# Mutating a nanobody against a xylose isomerase-like TIM barrel protein

The target is a xylose isomerase-like TIM barrel domain-containing protein from Halobacteriales.

Target sequence: MPARGSRGSNSARTGTPTRSTRNSSNTASRCRAAAEDFATGDVVVMWIDPEHFETRERVEATAERLTDLADRVAEHGLQLNYHNHAHEFTDLGETTGYELLVEEAEGVKFELDAGWAGTGGATPAALLRDIADHVTLVHIKDMNFETGEFVTFGEGDLDVEGVVSAARDADVEWLLFENDEPTDPVAEPAHASVTLDRYTDHYC

Starting nanobody, numbered sequentially: EVQLVESGGGQVETGGSLRLSCQASGSDFIIMAMAWFRQRPGKEREFVATIFFWNDRTTYGSSVKGRFTISRDNAKSTVYLQMNSLKPEDTAVYYCYAPTPDSGSWGQGTQVTVSS

In silico complex, binder last:
């Protein structure tokens, strides 16, 4: 099981701060969802544990649950997004867990974390071009894919220029640049930075 | 925020072995990987080893490959660095690093001194 941490949004409005209680005390499997952000109209699921991506069957079940959640939030005029990390790119033979999730989840949009996607083995610019119709926001933070270190732009393995080009060609709505100096985020023209609430897995 | 605490440093003779530990703690955190870096006197911090938590893949810096082994416990909050065949040039402060989804956290470091 990957280790867990928490992140909160400094700017998000709390819509439904609900925490799912695990009844199974020895299994750390769970799904994390961000707090509803009424200013943006989005809800973000920021984490689903790695075991849910280990097989095609598990990913298909995950896609069904996200589809059901997307339907429920849509009743309130909200769009469900999923924010990837690296583990979703588990090799399933003819596809990855992430690509299968994108294909199978209905009514779900995606926040592509390009650095983590690359660390997980994807080619982020090419991936973005393939799935652009599903992507609402791209997180751009450079990383050394071999060490897992977050690094200054240009010092890591992320093809930042390629990802930016792909996002612009696809008219991706939001492009969020994150430097390893947290006081200096940069938004591209026609895009704006959005800070999203994160909270535990009520929606899973 | 995650906190990282290194332990197991100390003094050892050339050819000896030492085992470092890094314990992650904090409330409600996710860690994607844990890595060891080191800083030798007068040098910049350099990469030693990483273990990725979702697939247990490991990577090593060229100067330690074959001599050092990174591993983690099943609870996934503690990572170890087994250092064998130590040399005087391994003398450094060893730092634990852990990327969370958004940022990296560093420990305070533990001193390793290899005497000849």
């Amino acid at each position: 099981m990957p280790a867990r941490g928490s992140r909160g949004s400094n700017s998000a409005r709390t819509g439904t701060p609900t925490r799912s209680t695990r009844n199974s005390s020895n299994t750390a499997s769970r799904c994390r969802a961000a707090a509803e952000d009424f200013a943006t109209g989005d809800v973000v699921v920021m984490w689903i544990d790695p075991e849910h991506f280990e097989t095609r069957e598990r990913v298909e079940a995950t896609a069904e649950r996200l589809t059901d959640l997307a339907d429920r939030v849509a009743e309130h005029g909200l769009q469900l997004n999923y924010h990837n990390h690296a583990h979703e790119f588990t090799d399933l033979g003819e596809t990855t867990g992430y690509e299968l999730l994108v294909e199978e989840a209905e009514g779900v949009k995606f926040e592509l974390d390009a650095g983590w996607a690359g660390t997980g083995g994807a080619t982020p610019a090419a991936l973005l071009r393939d799935i652009a119709d599903h992507v609402t926001l791209v997180h751009i933070k450079d990383m050394n894919f071999e060490t897992g270190e977050f690094v200054t732009f240009g010092e890591g393995d992320l093809d930042v220029e390629g990802v930016v080009s792909a996002a612009r060609d696809a008219d991706v709505e939001w492009l969020l640049f994150e430097n390893d100096e947290p006081t200096d985020p940069v938004a591209e023209p026609a895009h704006a930075s959005v800070t999203l609430d994160r909270y535990t897995d009520h929606y899973c | 925020e995650v906190q990282l605490v290194e332990s197991g440093g100390g003094q050892v003779e050339t050819g000896g072995s030492l085992r470092l530990s890094c314990q992650a703690s904090g409330s409600d955190f996710i860690i994607m990987a844990m890595a060891w870096f080191r800083q030798r006197p007068g040098k910049e911090r350099e990469f030693v080893a990483t273990i990725f938590f979702w697939n247990d893949r490991t990577t090593y810096g060229s100067s330690v490959k074959g001599r050092f082994t990174i591993s983690r416990d099943n609870a996934k909050s503690t990572v170890y660095l087994q250092m064998n065949s130590l040399k005087p040039e391994d003398t450094a402060v060893y730092y634990c690093y852990a990327p969370t989804p958004d940022s990296g956290s560093w420990g305070q470091g533990t001193q390793v001194t290899v005497s000849s």

All structures and binding effects here come from computation rather than measurement.

## Pro101→Asp + Gly104→Ser

Problem: Is Pro101→Asp + Gly104→Ser, both in CDR3, expected to weaken the starting design's binding?

Solution: No, better binding is predicted, and this candidate becomes the template for further mutations. Position 101 still rests against target His85, but its backbone hydrogen bond moves from target Trp116 to His85, and the new carboxylate pairs with target Arg32. Ser104 packs against target Phe150, which glycine only grazed. These gains may outweigh binder Asp102's lost hydrogen bond to target Lys141, though neither mutation can be credited alone.

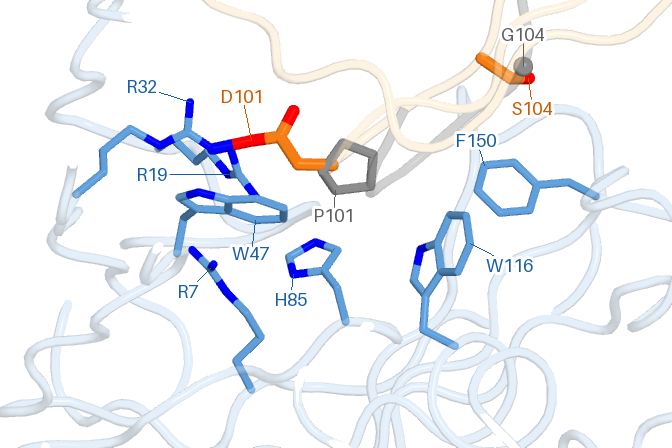
Pro101→Asp + Gly104→Ser near Arg32, His85 and Phe150, with old side chains gray, new ones orange and target residues blue. Dashes in these pictures mark polar contacts in a single prediction; the description keeps to bonds found in a majority of the models.

## Ala35→Gln + Trp54→Ser

Problem: Assess whether Ala35→Gln + Trp54→Ser is likely to gain or lose affinity.

Solution: A large loss is predicted, with no reliable binding pose. In the template, CDR2's Trp54 lies against target Ala86, His87 and Trp116, while CDR1's Ala35 just reaches target Thr147. Losing the broad ring, crowding in a glutamine, or both could be responsible.

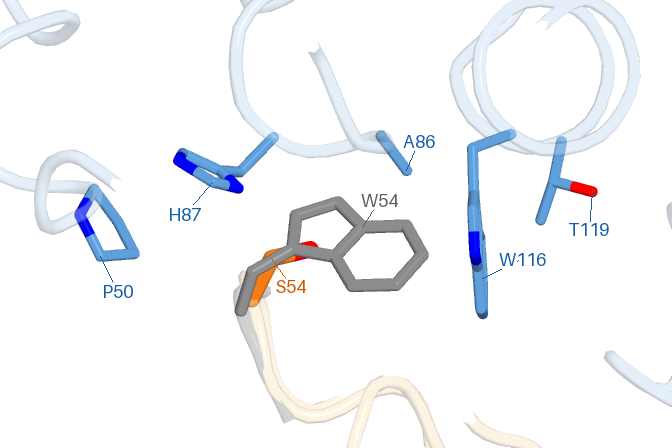
Trp54→Ser overlaid on the template's pose, near target Ala86, His87 and Trp116.

## Phe29→Leu + Ser103→Arg

Problem: How does Phe29→Leu + Ser103→Arg alter recognition of the target?

Solution: Predicted recognition is about the same, so the template stays. CDR1's residue 29, previously without a stable partner, gains a backbone hydrogen bond to target Arg30, while CDR3's residue 103 remains peripheral. Binder Asp101 loses target His85, but gains elsewhere, including hydrogen bonds to target Lys141 and Asp180, may compensate.

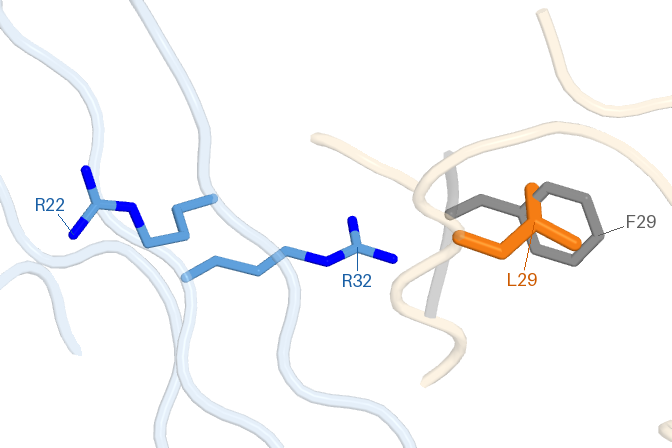
Phe29→Leu with target Arg22 and Arg32.

## Arg57→His + Pro99→Ser

Problem: Is weaker binding expected from Arg57→His + Pro99→Ser?

Solution: No, comparable binding is predicted, and neither mutation is kept. CDR2 loses Arg57's salt bridge to target Glu146, though binder Thr59 now packs there. CDR3's Ser99 retains proline's contacts with target Trp116 and Phe150 and adds a hydrogen bond to the target's Gly148 backbone. The changes may cancel out.

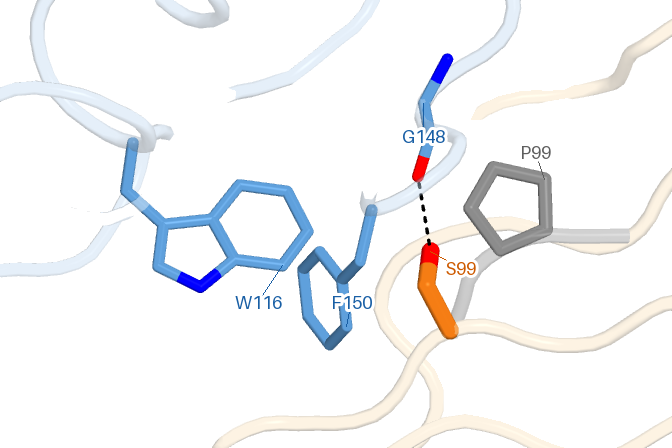
Pro99→Ser with target Trp116, Gly148 and Phe150.

## Met32→Phe + Thr100→Ile

Problem: Is Met32→Phe + Thr100→Ile likely to raise or lower affinity?

Solution: Predicted affinity falls sharply. CDR1's Phe32 meets the same target residues as methionine (Trp47, His85 and Trp116), and CDR3's residue 100 stays marginal. However, the pose shifts, separating binder Asp101 from target His85 and binder Ser104 from target Phe150. A rigid ring may fit poorly where a flexible chain lay, although Ile100 could contribute.

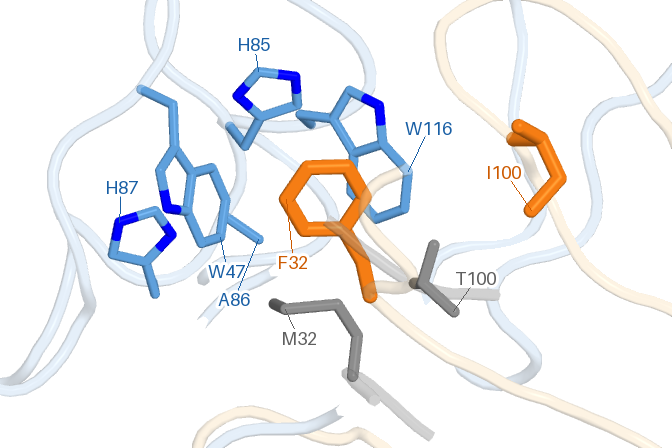
Met32→Phe + Thr100→Ile with target Trp47, His85 and Trp116.

## Asp101→Glu

Problem: What does Asp101→Glu do to recognition?

Solution: Modelled recognition becomes far worse, and no dependable pose emerges. Glutamate keeps the charge but adds one methylene. This suggests that aspartate's fit against target Arg32 and His85 depends on its shorter reach.

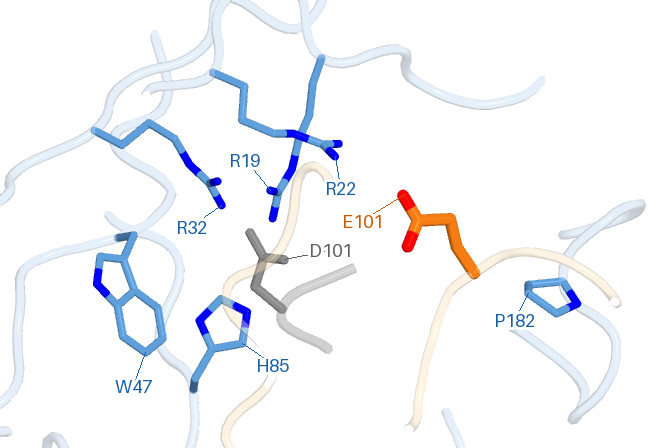
Asp101→Glu overlaid on the template's pose, near target Arg32 and His85.

## Met32→Leu

Problem: Should the Met32→Leu candidate be expected to bind less well than the template?

Solution: Yes, much weaker binding is expected, and the binder's placement becomes uncertain. Leucine is also hydrophobic and similar in size, but its branched end may not slip between target Trp47, His85 and Trp116 as methionine does.

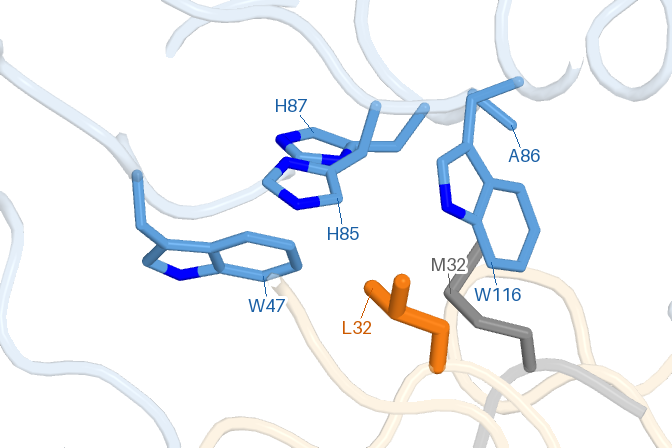
Met32→Leu with target Trp47, His85 and Trp116.

## Met32→Ile + Trp54→Ser

Problem: Assess the likely change in affinity with Met32→Ile + Trp54→Ser.

Solution: A steep drop is predicted. The binder adopts a different pose, with Ile32 against target Val43, Val45, Leu69 and Val73, and Ser54 against target Met46. Both positions abandon their partners around target Trp116, so the new contacts probably reflect a poor fit at the original site.

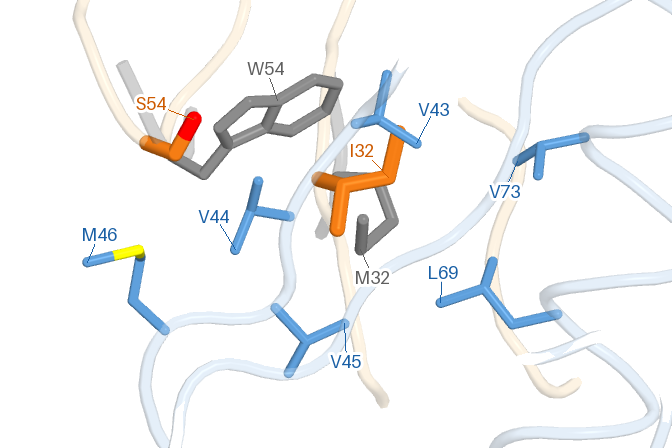
Met32→Ile + Trp54→Ser near target Val43, Val45 and Met46, with the template overlaid on the new pose.

## Phe52→Tyr

Problem: How does Phe52→Tyr change the way the binder recognises its target?

Solution: Predicted recognition deteriorates greatly, leaving no convincing pose. CDR2's Phe52 lies along the target's Glu146, Thr147 and Gly148. Tyrosine adds only a hydroxyl, which may lack room or a hydrogen-bonding partner against this loop.

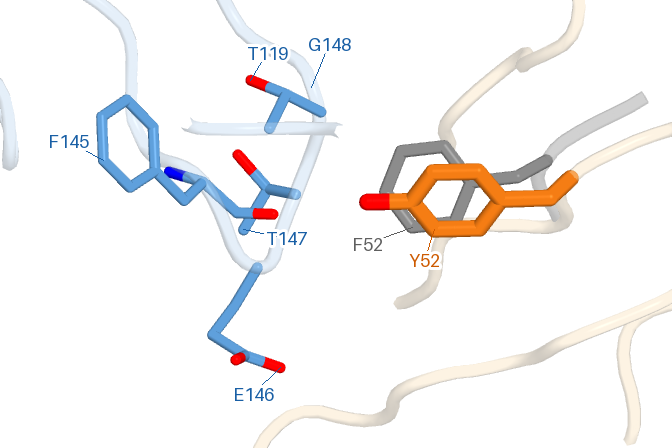
Phe52→Tyr overlaid on the template's pose, near target Glu146, Thr147 and Gly148.

## Tyr97→Arg + Asp101→Tyr

Problem: Would poorer binding be expected with Tyr97→Arg + Asp101→Tyr?

Solution: Yes, far poorer binding is predicted, without a settled pose. CDR3's Tyr97 packs against target Glu149 and hydrogen-bonds to the target's Phe150 backbone, a fit arginine may not reproduce. Tyr101 also removes the charge that paired with target Arg32. Either mutation could explain the loss.

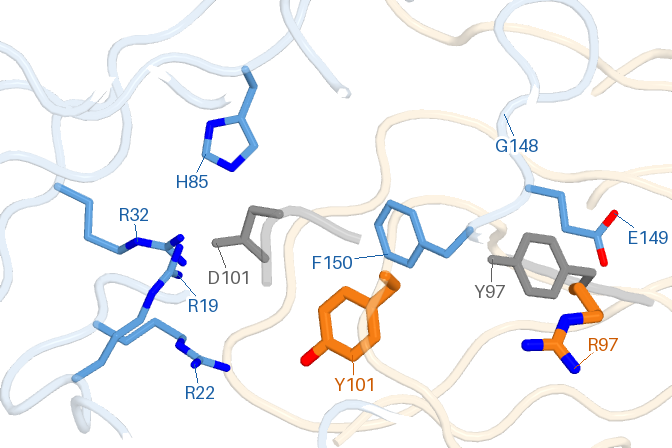
Tyr97→Arg + Asp101→Tyr overlaid on the template's pose, near target Arg32, Glu149 and Phe150.

## Met32→Val + Thr50→Ser

Problem: Is Met32→Val + Thr50→Ser likely to gain or lose affinity?

Solution: It is predicted to lose a great deal. The binder docks differently: residue 32 leaves its aromatic partners for target Val43 and Val45, and CDR2's residue 50 trades packing and a hydrogen bond at target Thr147 for contact with target Phe38. Either smaller side chain may underfill its original site.

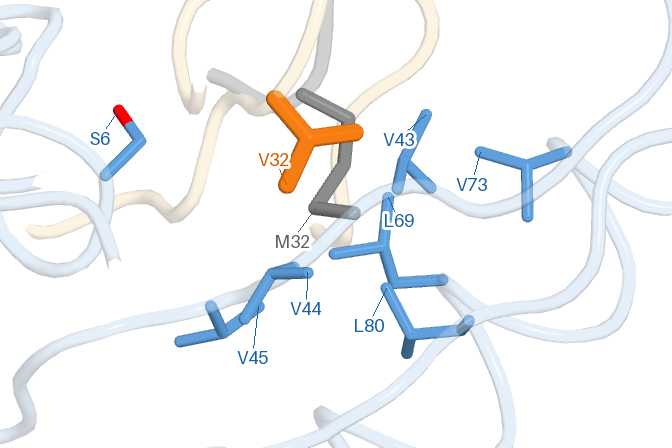
Met32→Val near target Val43 and Val45, with the template overlaid on the new pose.

## Met32→Ile

Problem: How does Met32→Ile alone affect recognition?

Solution: Computed recognition is far worse, with no trustworthy pose, so isoleucine is harmful even with binder Trp54 intact. As with leucine, branching probably prevents it from matching methionine's fit against target Trp47, His85 and Trp116.

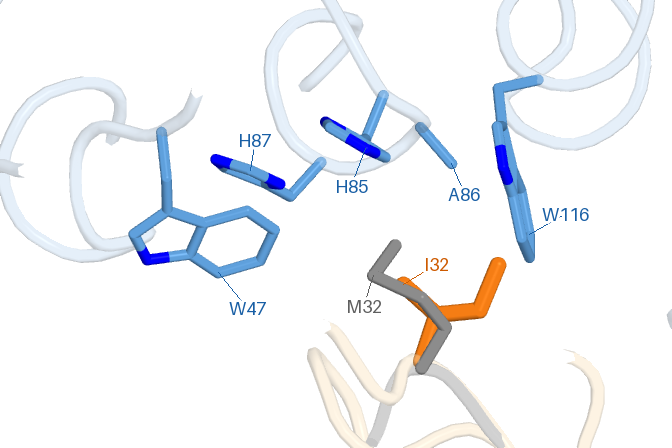
Met32→Ile overlaid on the template's pose, near target Trp47, His85 and Trp116.

## Pro99→Ala

Problem: Is Pro99→Ala expected to weaken binding?

Solution: No, stronger binding is expected, and this candidate becomes the template. Alanine keeps proline's contacts with target Trp116 and Phe150, so these do not explain the gain. The pose shifts, perhaps because CDR3 settles differently without proline's ring. Serine also removed the ring without a gain, but it is polar and came with Arg57→His.

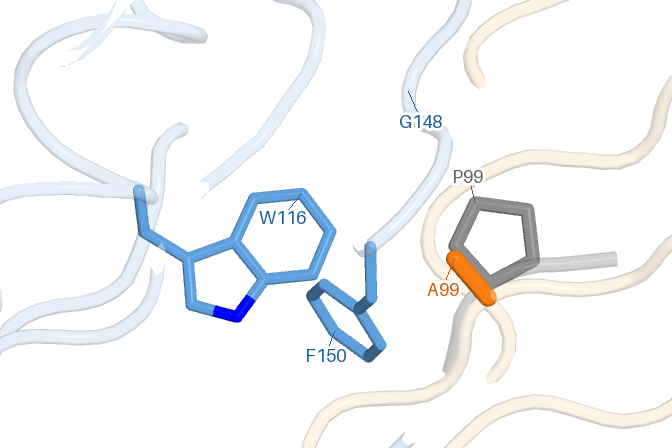
Pro99→Ala with target Trp116, Gly148 and Phe150.

## Thr50→Leu + Asp102→Leu

Problem: Assess whether Thr50→Leu + Asp102→Leu should raise or lower predicted affinity.

Solution: Much lower affinity is predicted, and the binder cannot be placed reliably. Leucine lacks the hydroxyl with which Thr50 bonds to the target's Thr147 backbone. CDR3's Asp102 has no stable contact in this template, making position 50 the likelier cause, though neither is tested alone.

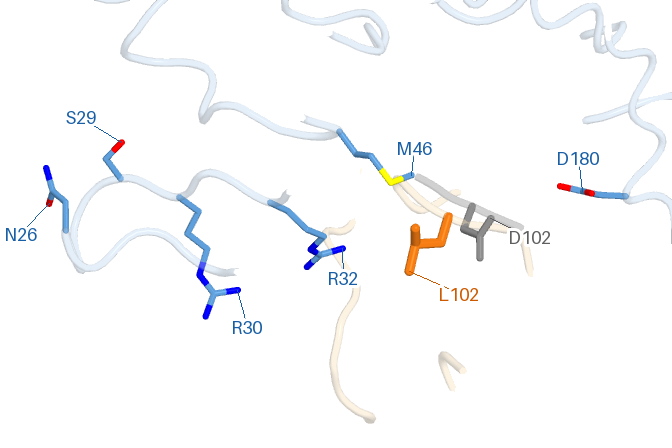
Asp102→Leu with target Arg30, Arg32 and Asp180.

## Phe29→Tyr

Problem: How does Phe29→Tyr alter recognition?

Solution: Predicted recognition worsens, so the template stays. The pose shifts, but neither ring holds a lasting contact with the target, and the contacts leave the decline unexplained.

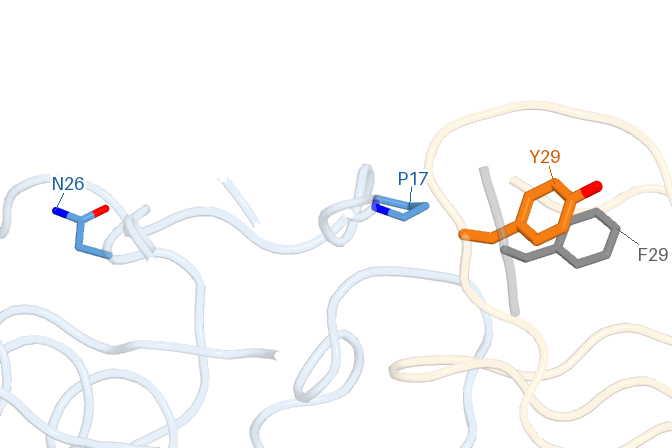
Phe29→Tyr with target Pro17 and Asn26.

## Met32→His + Phe52→Thr

Problem: Is weaker binding expected from Met32→His + Phe52→Thr?

Solution: Yes, far weaker binding is predicted, with no well-defined pose. Histidine puts a polar ring where methionine nestled among target Trp47, His85 and Trp116. Threonine probably cannot cover target Thr119 and Glu146 to Gly148 as Phe52 does. Their effects cannot be separated.

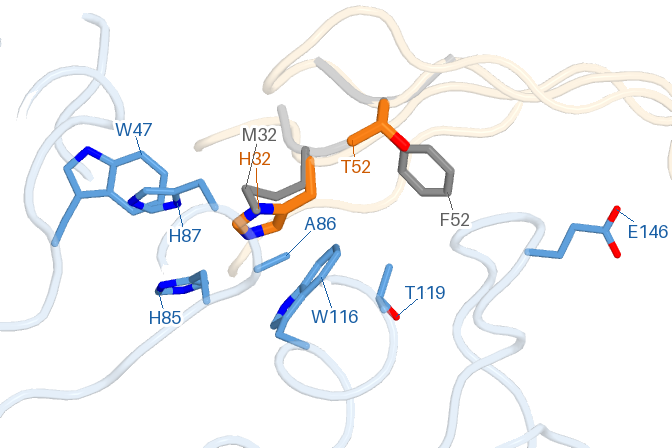
Met32→His + Phe52→Thr overlaid on the template's pose, near target Trp47, Trp116 and Glu146.

## The final design

The best design carries Pro99→Ala + Pro101→Asp + Gly104→Ser. Its interface is confidently modelled, and it is predicted to bind far better than the starting nanobody.

Final sequence: EVQLVESGGGQVETGGSLRLSCQASGSDFIIMAMAWFRQRPGKEREFVATIFFWNDRTTYGSSVKGRFTISRDNAKSTVYLQMNSLKPEDTAVYYCYAATDDSSSWGQGTQVTVSS

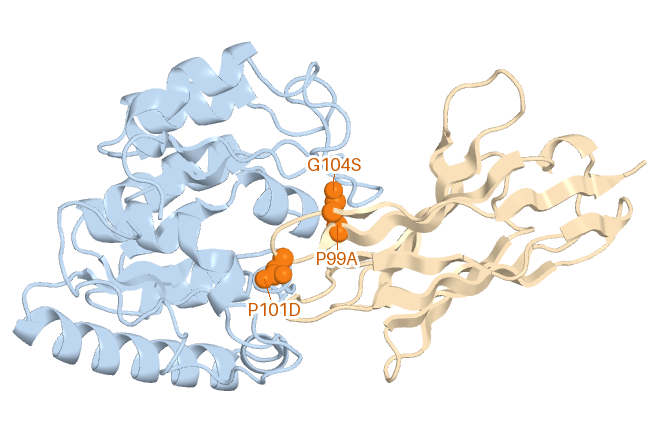
The final complex, with the target pale blue, the binder pale orange and the mutated side chains as orange spheres.

## What the target wants from a binder

Around target Trp47, His85 and Trp116, the predictions favor flexible, unbranched Met32, flanked by binder Ile30 and the broad ring of Trp54. Along the target loop from Glu146 to Phe150, they favor aromatic packing from binder Phe37, Phe47, Phe52 and Tyr97, with the hydroxyls of Thr50, Thr59 and Tyr97 bonding to the target backbone. Among these, only positions 32 and 52 are tested singly.

In CDR3, they favor small Ala99 against target Trp116 and Phe150, and the pair of Asp101 and Ser104 against target His85 and Phe150. Asp101's salt bridge is absent from the final model, so its shape may matter more than its charge.

The predictions argue against branched or ring-shaped replacements for binder Met32, tyrosine at 29 or 52, and a longer side chain at 101. At this interface, even a conservative mutation can carry a large predicted cost.